Target, cell wall-binding protein from Gammaproteobacteria: MKTYAFATLIASIFLLSGCTGEPSEQDIYTAMNKVVEQTNAIVKSIAGKDVPKDALRELKSVKKHDCVKVSDKSYKCNVTAIVDNEKRTAAVTLVKTDDGWQVVDK

Starting antibody Fv, numbered sequentially along each chain: VH: QVQLQQSGPRLVRPSQTLSLTCAISGDSILSSPSAWNWIRQSPSRGLEWLGYTYFFLFWFNDYAVSVKSRITVNPDTSRNQFTLQLNSVTPEDTALYYCARWDVNSGIDYWGQGTLVTVSS VL: QSALTQPASVSGSPGQSITISCTGTSSDVVGLETVSWYQQHPDKAPKVLLYYVSHRPSGVSSRFSGSKSGNTASLTISGLQAEDQADYHCSSLDKNRRTVFGGGTKLTVL

Predicted starting complex, target first:
């Protein structure tokens, strides 16, 4: 009985360690979309309810290609995204924080 | 205090490239709610927007249709500045050139000091 | 011809109110929700007075107000003062997010 309990705890520990690593495609989208939402919130606070659509930013999609580790909690990822109706393929850098992944400058 | 400081030549010969630089202090060229513009002014055409660069997740540019085939606006993040490059100039490109920040909270709120560029032989 | 039309000149006496119009003349510039207004004194860069039709940046006098109706935006200067003598420019984004300027209006204070 005791030996079986140890094996179960070891398997649980290994499963938890598999939850770290590079950001997923959804993590990248969520992090990039936080920037969109923050910027649009500023515009809405100034212009009120009838904000012109030309003043708002939009992230339609993100496709993840690959990521390279930059530092302990940071990855540089190549993505293809549609931002403000324009397609871009470029690198974005993301840092893991207690509040999730965040896009950083550079 | 945001300041935009322009530099570049004031005399350019026809068919050459006009190059101007705008150095930013008191703000970052990477500021998300901002776009970095070139605007020129002449007696015959008034204020004429030429183009911008801005960083929003990626770099974006757009240009006025009248100059789109000849213009480039480039950011330089290491120097916190941006440049205008206008190719194949003619005397009709003679104007007072401004760099300017557009900001979501205030419109075009900071302007450089202006550079009067003359295109002649 | 600019996609935004302004009168070439307007005049007024000290203490009066004056209005400068800005009318969209093409399908690319309609609604005018992104209209901004700039004051330019001789030999100086333009200074923003209003953006998003009627919003004033910090430090701009409440004598400057803005409105729109249909495809015409208006800048109103109340209590006209001698230092208000300047050129006034309207601006808007077009449908492609490109900036368009009006031809400018010279205000003379009599």
């Amino acid at each position: 009985m005791k030996t079986y309990a140890f094996a179960t705890l070891i398997a649980s520990i290994f499963l938890l360690s598999g939850c770290t690593g590079e950001p997923s495609e959804q993590d990248i989208y969520t992090a990039m979309n936080k920037v969109v939402e923050q910027t649009n919130a500023i515009v809405k606070s100034i212009a009120g309810k009838d904000v012109p659509k030309d003043a708002l930013r939009e992230l339609k999609s993100v496709k993840k290609h690959d990521c390279v580790k930059v530092s302990d909690k940071s990855y540089k990822c190549n993505v293809t995204a549609i931002v403000d109706n324009e397609k871009r393929t470029a690198a974005v850098t993301l840092v893991k924080t207690d509040d999730g992944w965040q896009v950083v400058d550079k | 205090q945001v300041q935009l400081q322009q530099s570049g030549p004031r005399l350019v010969r026809p068919s050459q490239t006009l190059s101007l630089t705008c150095a930013i202090s008191g703000d970052s060229i990477l500021s998300s709610p901002s776009a970095w513009n070139w605007i020129r002014q002449s007696p015959s055409r008034g204020l004429e927007w030429l183009g911008y660069t801005y960083f929003f997740l990626f770099w974006f540019n757009d240009y006025a249709v009248s100059v789109k085939s000849r213009i480039t606006v480039n950011p330089d993040t290491s120097r916190n500045q941006f440049t205008l490059q206008l190719n194949s100039v003619t005397p009709e490109d003679t104007a007072l050139y401004y760099c300017a920040r557009w900001d979501v909270n205030s419109g075009i709120d900071y302007w450089g000091q202006g550079t009067l560029v003359t295109v002649s032989s | 011809q600019s996609a935004l039309t302004q009168p070439a000149s307007v005049s007024g006496s000290p203490g009066q109110s004056i209005t400068i119009s800005c009318t969209g003349t093409s399908s690319d510039v309609v609604g005018l929700e992104t209209v901004s207004w700039y004051q330019q004194h001789p030999d100086k860069a333009p200074k923003v007075l209003l953006y998003y039709v009627s919003h004033r940046p910090s430090g701009v006098s409440s004598r400057f107000s803005g409105s729109k109706s249909g495809n015409t935006a208006s800048l109103t200067i109340s209590g006209l003062q001698a230092e208000d003598q300047a050129d006034y420019h309207c601006s808007s984004l077009d449908k492609n997010r490109r900036t368009v300027f009006g031809g400018g209006t010279k205000l003379t204070v009599l």

All structures and binding effects here are computed predictions, not measurements.

## Variant 1

When VL H55N+R97F is introduced, the predicted complex is weaker than the starting one. VL H55 originally hydrogen-bonds to the backbone of target I46, and VL R97 to that of target D54 and L56. Losing these bonds may matter, but the variant cannot be placed reliably. The starting design remains the current lead.

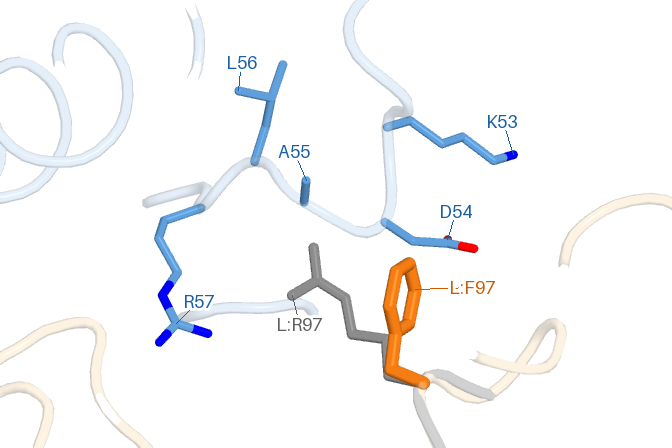
VL R97F overlaid on the earlier pose near target D54, L56 and R57, with the old side chain gray, the new one orange and target residues blue. The close-ups each come from a single predicted structure, whose polar contacts are dashed; the text counts only contacts that most of the models share.

## Variant 2

Bottom line on VH F58Y+V104I: poorer predicted binding. VH F58, in CDR-H2, occupies a largely hydrophobic target pocket that includes M32, V79, A81 and V92, while VH V104, in CDR-H3, meets target V43. Burying a hydroxyl there could be costly, though the new pose is uncertain.

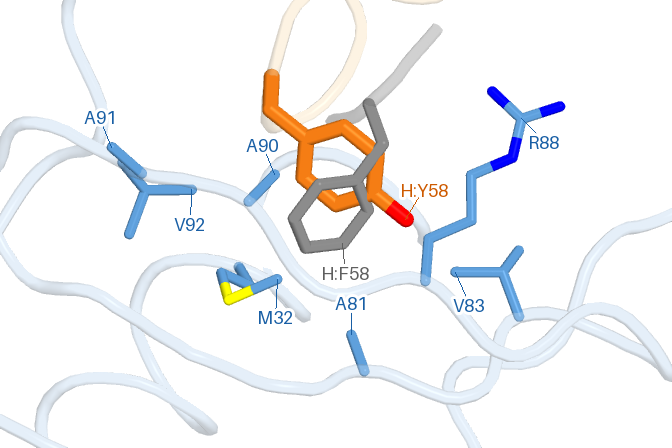
VH F58Y with target M32, A81, V83 and V92.

## Variant 3

With VH L57T + VL L93N, modelled binding weakens. In the current lead, VH L57 rests against target M32 and V35, and VL L93 grazes target D54. Threonine may cover the nonpolar patch less well, but there is no dependable pose to check.

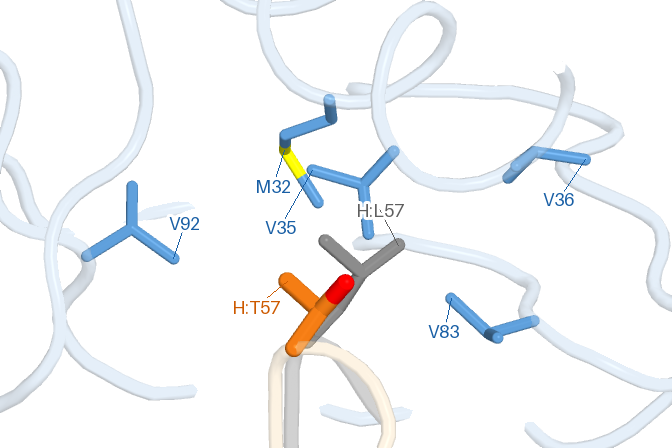
VH L57T overlaid on the earlier pose near target M32 and V35.

## Variant 4

VH Y54N + VL E33F in the binder is predicted to strengthen binding. In CDR-L1, VL E33 contacts only target P52, whereas phenylalanine also reaches A47, V51 and A55, a nonpolar surface that plausibly prefers a ring to a charge. VH N54 gives up most of tyrosine's contact with target R57. The two effects cannot be separated, and both mutations enter the current lead.

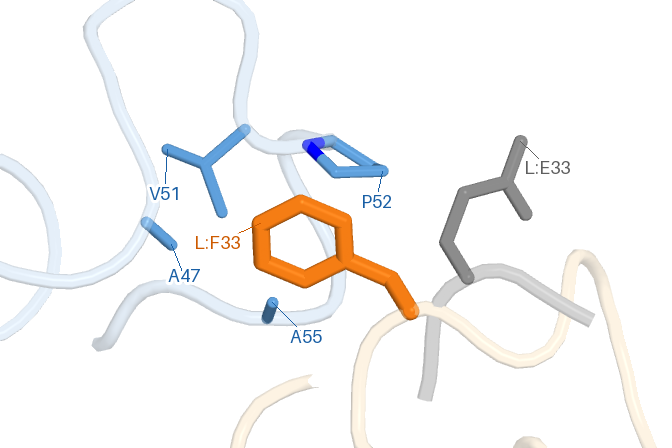
VL E33F with target A47, V51, P52 and A55.

## Variant 5

The computed binding outlook for VH N105A is positive. This CDR-H3 position only brushes target I42 and I46 before and after, but VH N54 gains a hydrogen bond to target R57. A small nonpolar residue may sit more comfortably beside the isoleucines than an amide does. The mutation is kept.

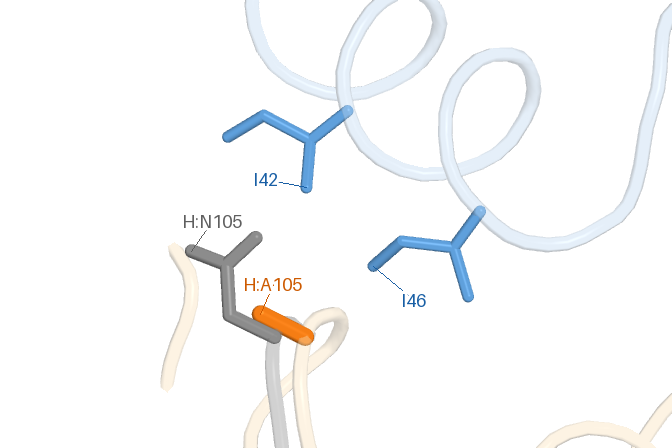
VH N105A beside target I42 and I46.

## Variant 6

VL R97Y is likely a setback. The CDR-L3 arginine hydrogen-bonds to the target backbone at D54 and L56, lies against R57 and forms a salt bridge with D84. Tyrosine engages only target D54, suggesting that arginine's reach and charge are useful here.

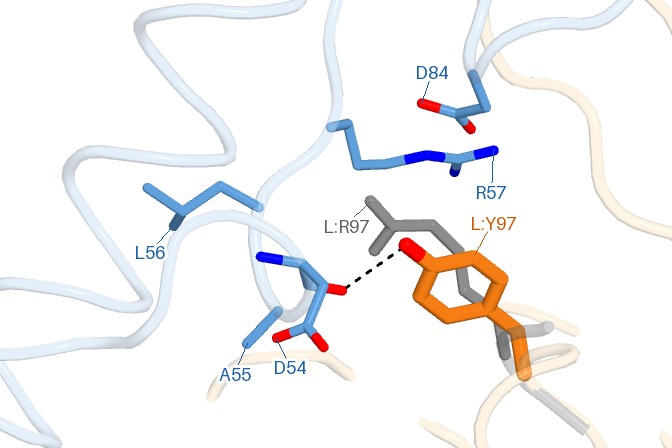
VL R97Y with target D54, L56, R57 and D84.

## Variant 7

When VH N54P+F58I is introduced, the modelled complex is far weaker. Proline loses the hydrogen bond to target R57. Isoleucine leaves most of the pocket, touching target M32, V35 and V36 as the pose shifts, and VH F56 loses target V36, T39 and R57. The missing ring, a proline-constrained loop or both could be responsible.

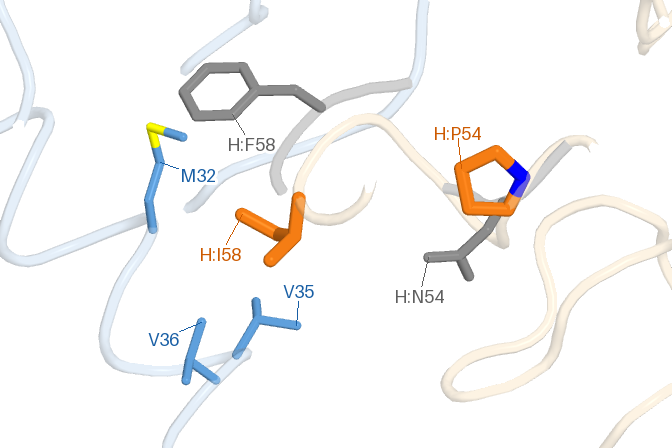
VH N54P+F58I with target M32, V35 and V36, the old binder overlaid on the new pose.

## Variant 8

Bottom line on VH F56Y + VL R97L: much poorer predicted binding. VH Y56 retains target V35, V36, T39 and R57 but loses V83. VL L97 touches target D84 without arginine's salt bridge or backbone hydrogen bonds. Both may be mismatches, adding polarity at a mostly nonpolar site and removing it at a polar one.

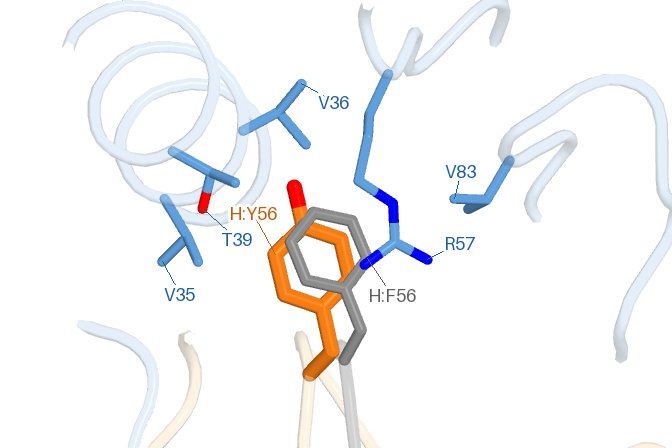
VH F56Y with target V35, V36, T39, R57 and V83.

## Variant 9

With VH A105K, predicted binding weakens. Lysine makes fuller contact with target I42 and I46, but the bond from VH N54 to target R57 disappears, and VH F56 and F58 lose target V83. A long, charged side chain here seems to disturb the fit elsewhere.

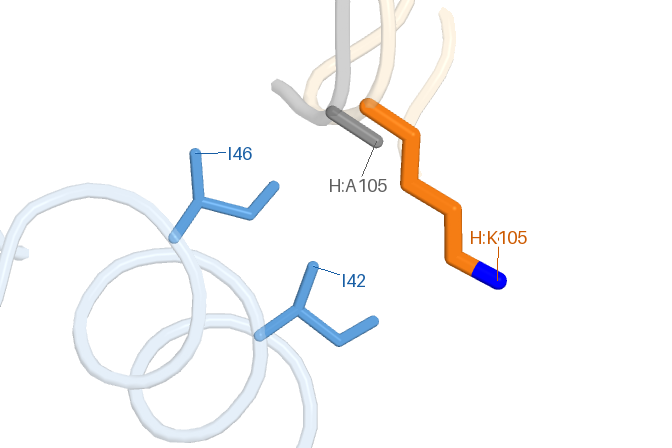
VH A105K beside target I42 and I46.

## Variant 10

VH F55V+F58S is expected to weaken binding greatly. Valine loses a marginal contact with target D105, and serine merely skims target A90 and A91 where phenylalanine filled the pocket. VH F56 also parts from target V36 and T39. The vacated pocket is a plausible cause, although neither mutation is tested alone.

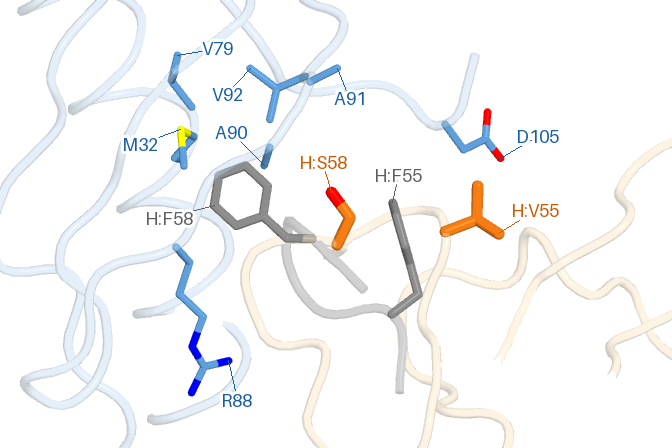
VH F55V+F58S with target M32, V79, A90, A91 and D105.

## Variant 11

For VH L30S + VL G31Y, the predicted binding outlook is positive. In CDR-H1, serine keeps leucine's contact with target D105 and adds a hydrogen bond. In CDR-L1, where glycine has no stable contact, tyrosine lies against target D54 and A55 and hydrogen-bonds to the D54 backbone. These gains apparently outweigh losses elsewhere, including the bond from VH N54 to target R57. Both mutations join the current lead.

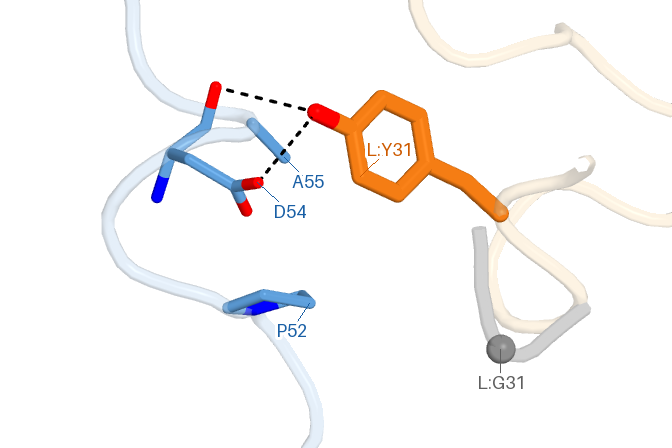
VL G31Y with target P52, D54 and A55, the old binder overlaid on the new pose.

## Variant 12

VH W59Q + VL F33L is likely a step back. Neither residue at VH 59 holds a lasting target contact here. VL L33 keeps target A47 and V51 but loses V43, P52 and A55, suggesting that leucine is too small to span this patch. VH S30 also loses its bond to target D105.

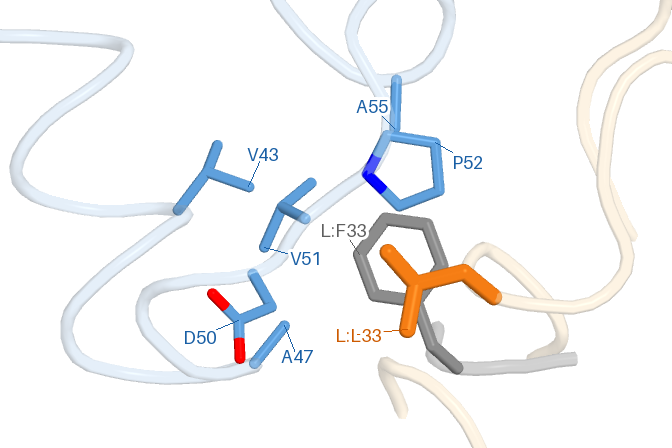
VL F33L with target V43, A47, V51, P52 and A55.

## Variant 13

When VH L57Y+V104W is introduced, the computed complex is far weaker. Tyrosine retains target M32, V35 and V83 and adds hydrogen bonds to the M32 and V36 backbone. Tryptophan exchanges target I42 for T39, V43 and R57, while VL R97 loses its packing against target R57. The contacts do not explain so large a drop, though crowding is possible.

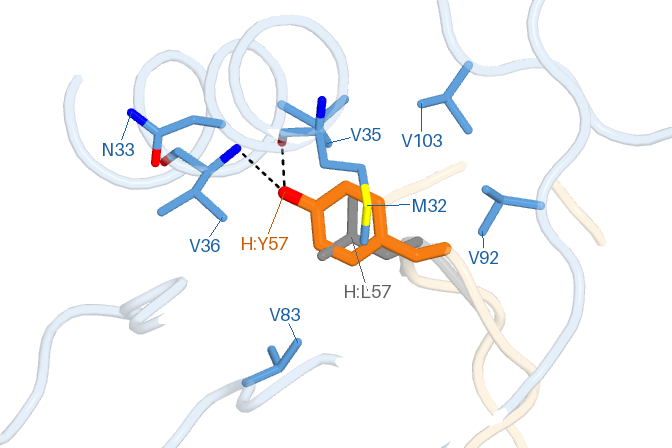
VH L57Y with target M32, V35, V36 and V83.

## Variant 14

Bottom line on VH W59D: poorer modelled binding. Aspartate forms a salt bridge with target K106 where tryptophan has no consistent partner. However, VH S30 loses its bond to target D105, VH F55 leaves that same residue, and VH P33 leaves target T39. Tryptophan may help shape CDR-H2, which would also fit variant 12.

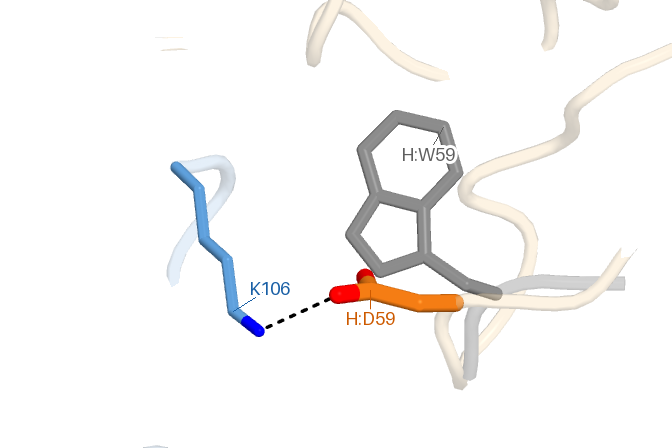
VH W59D beside target K106.

## Variant 15

With VH L57I, predicted binding holds about steady. Isoleucine keeps target M32 and V35 and trades V83 for V36, apparently an even exchange of hydrophobic contact. The current lead retains leucine.

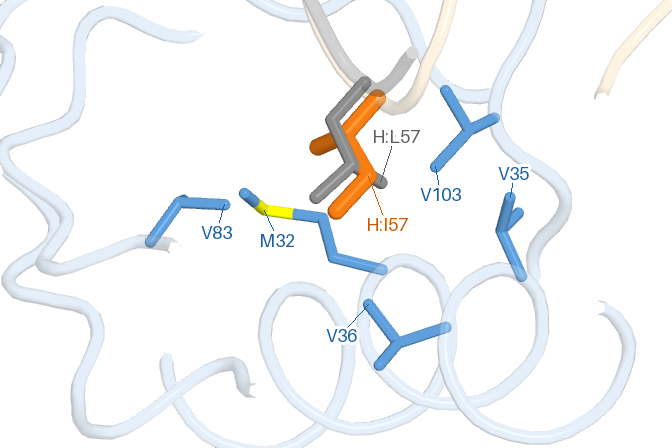
VH L57I with target M32, V35, V36 and V83.

## Variant 16

VL Y31H+R97F is predicted to weaken binding. Histidine touches target P52 in place of D54 and A55, giving up the D54 backbone bond. Phenylalanine stays against target R57 but lacks arginine's bond to the A55 backbone. Removing the like-charge pairing with target R57 seemingly fails to offset these losses.

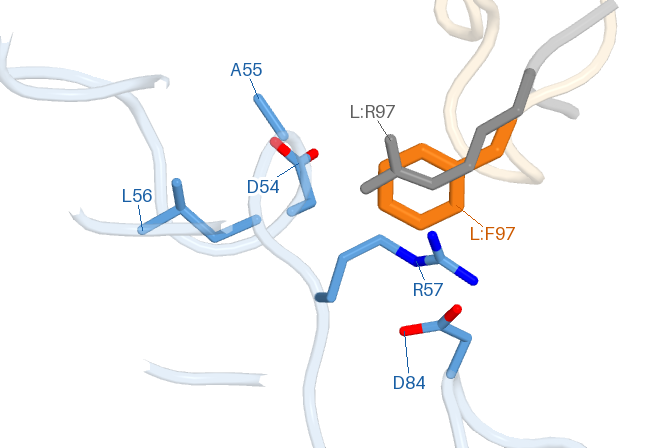
VL R97F with target D54, A55, L56 and R57.

## Variant 17

The modelled binding outlook for VH P33Q+F60E is positive. In CDR-H1, glutamine contacts target I42 where proline met T39. In CDR-H2, glutamate replaces phenylalanine's packing against target R88 with a salt bridge to R57. Charge pairing plausibly helps, though its share is not isolated. Both mutations are carried forward.

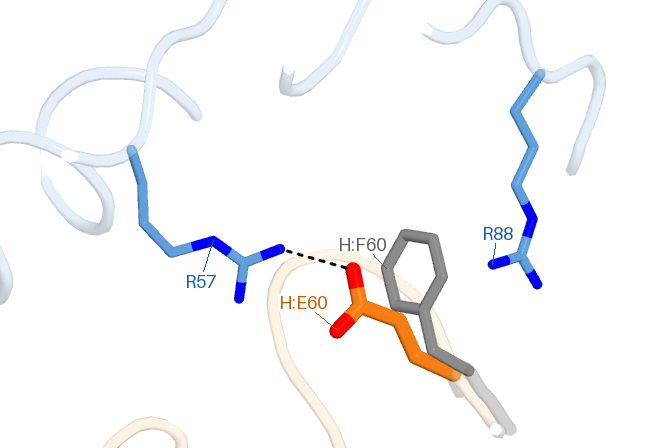
VH F60E with target R57 and R88.

## Variant 18

VH N54S+S106R is likely a wash. VH N54 now only grazes target R57, and its replacement has no persistent contact, nor does either residue at VH 106. Little seems to change at the interface, and the current lead stands.

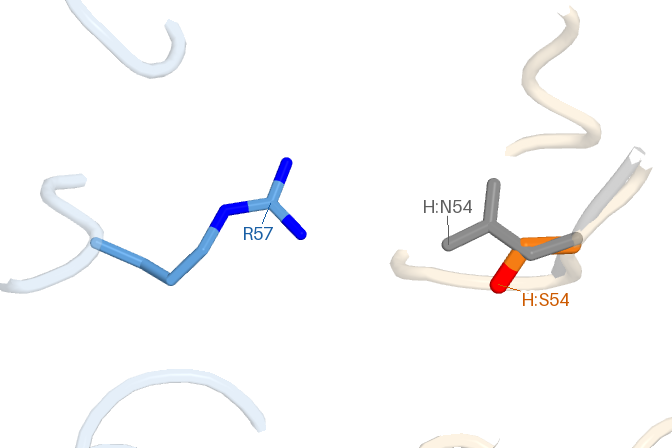
VH N54S near target R57.

## Final design

The best design is variant 17, which carries VH L30S+P33Q+Y54N+F60E+N105A and VL G31Y+E33F and is predicted to bind far better than the start. Its interface is modelled with confidence.

Final sequence: VH: QVQLQQSGPRLVRPSQTLSLTCAISGDSISSSQSAWNWIRQSPSRGLEWLGYTNFFLFWENDYAVSVKSRITVNPDTSRNQFTLQLNSVTPEDTALYYCARWDVASGIDYWGQGTLVTVSS VL: QSALTQPASVSGSPGQSITISCTGTSSDVVYLFTVSWYQQHPDKAPKVLLYYVSHRPSGVSSRFSGSKSGNTASLTISGLQAEDQADYHCSSLDKNRRTVFGGGTKLTVL

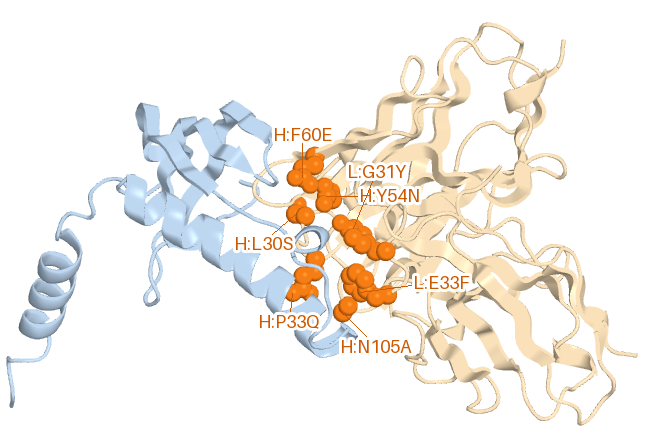
The whole final complex, with the target pale blue, the binder pale orange and side chains that differ from the start as orange spheres.

## What the predictions favor

The predictions favor a hydrophobic CDR-H2 core: VH F58 in the target pocket around M32, V79 and V92, VH F56 against the target helix at V35, V36 and T39, and leucine or isoleucine at VH 57. They also favor aromatics in CDR-L1, with VL F33 spanning target V43, A47, V51, P52 and A55, and VL Y31 bonding to target D54.

Around this core, the preferred designs match polar partners: VH S30 with target D105, VH E60 with target R57, and VL R97 with the target backbone near L56. Alanine fares best of the residues tried at VH 105.

Single mutations argue against lysine at VH 105, aspartate at VH 59 and tyrosine at VL 97. Paired mutations, where blame is less certain, argue against replacing VH F56, VH F58 or VL R97, shrinking VL Y31 or F33, and putting large aromatics at VH 57 and 104 together. Overall, the predictions favor adding contacts only where the CDR-H2 core stays seated.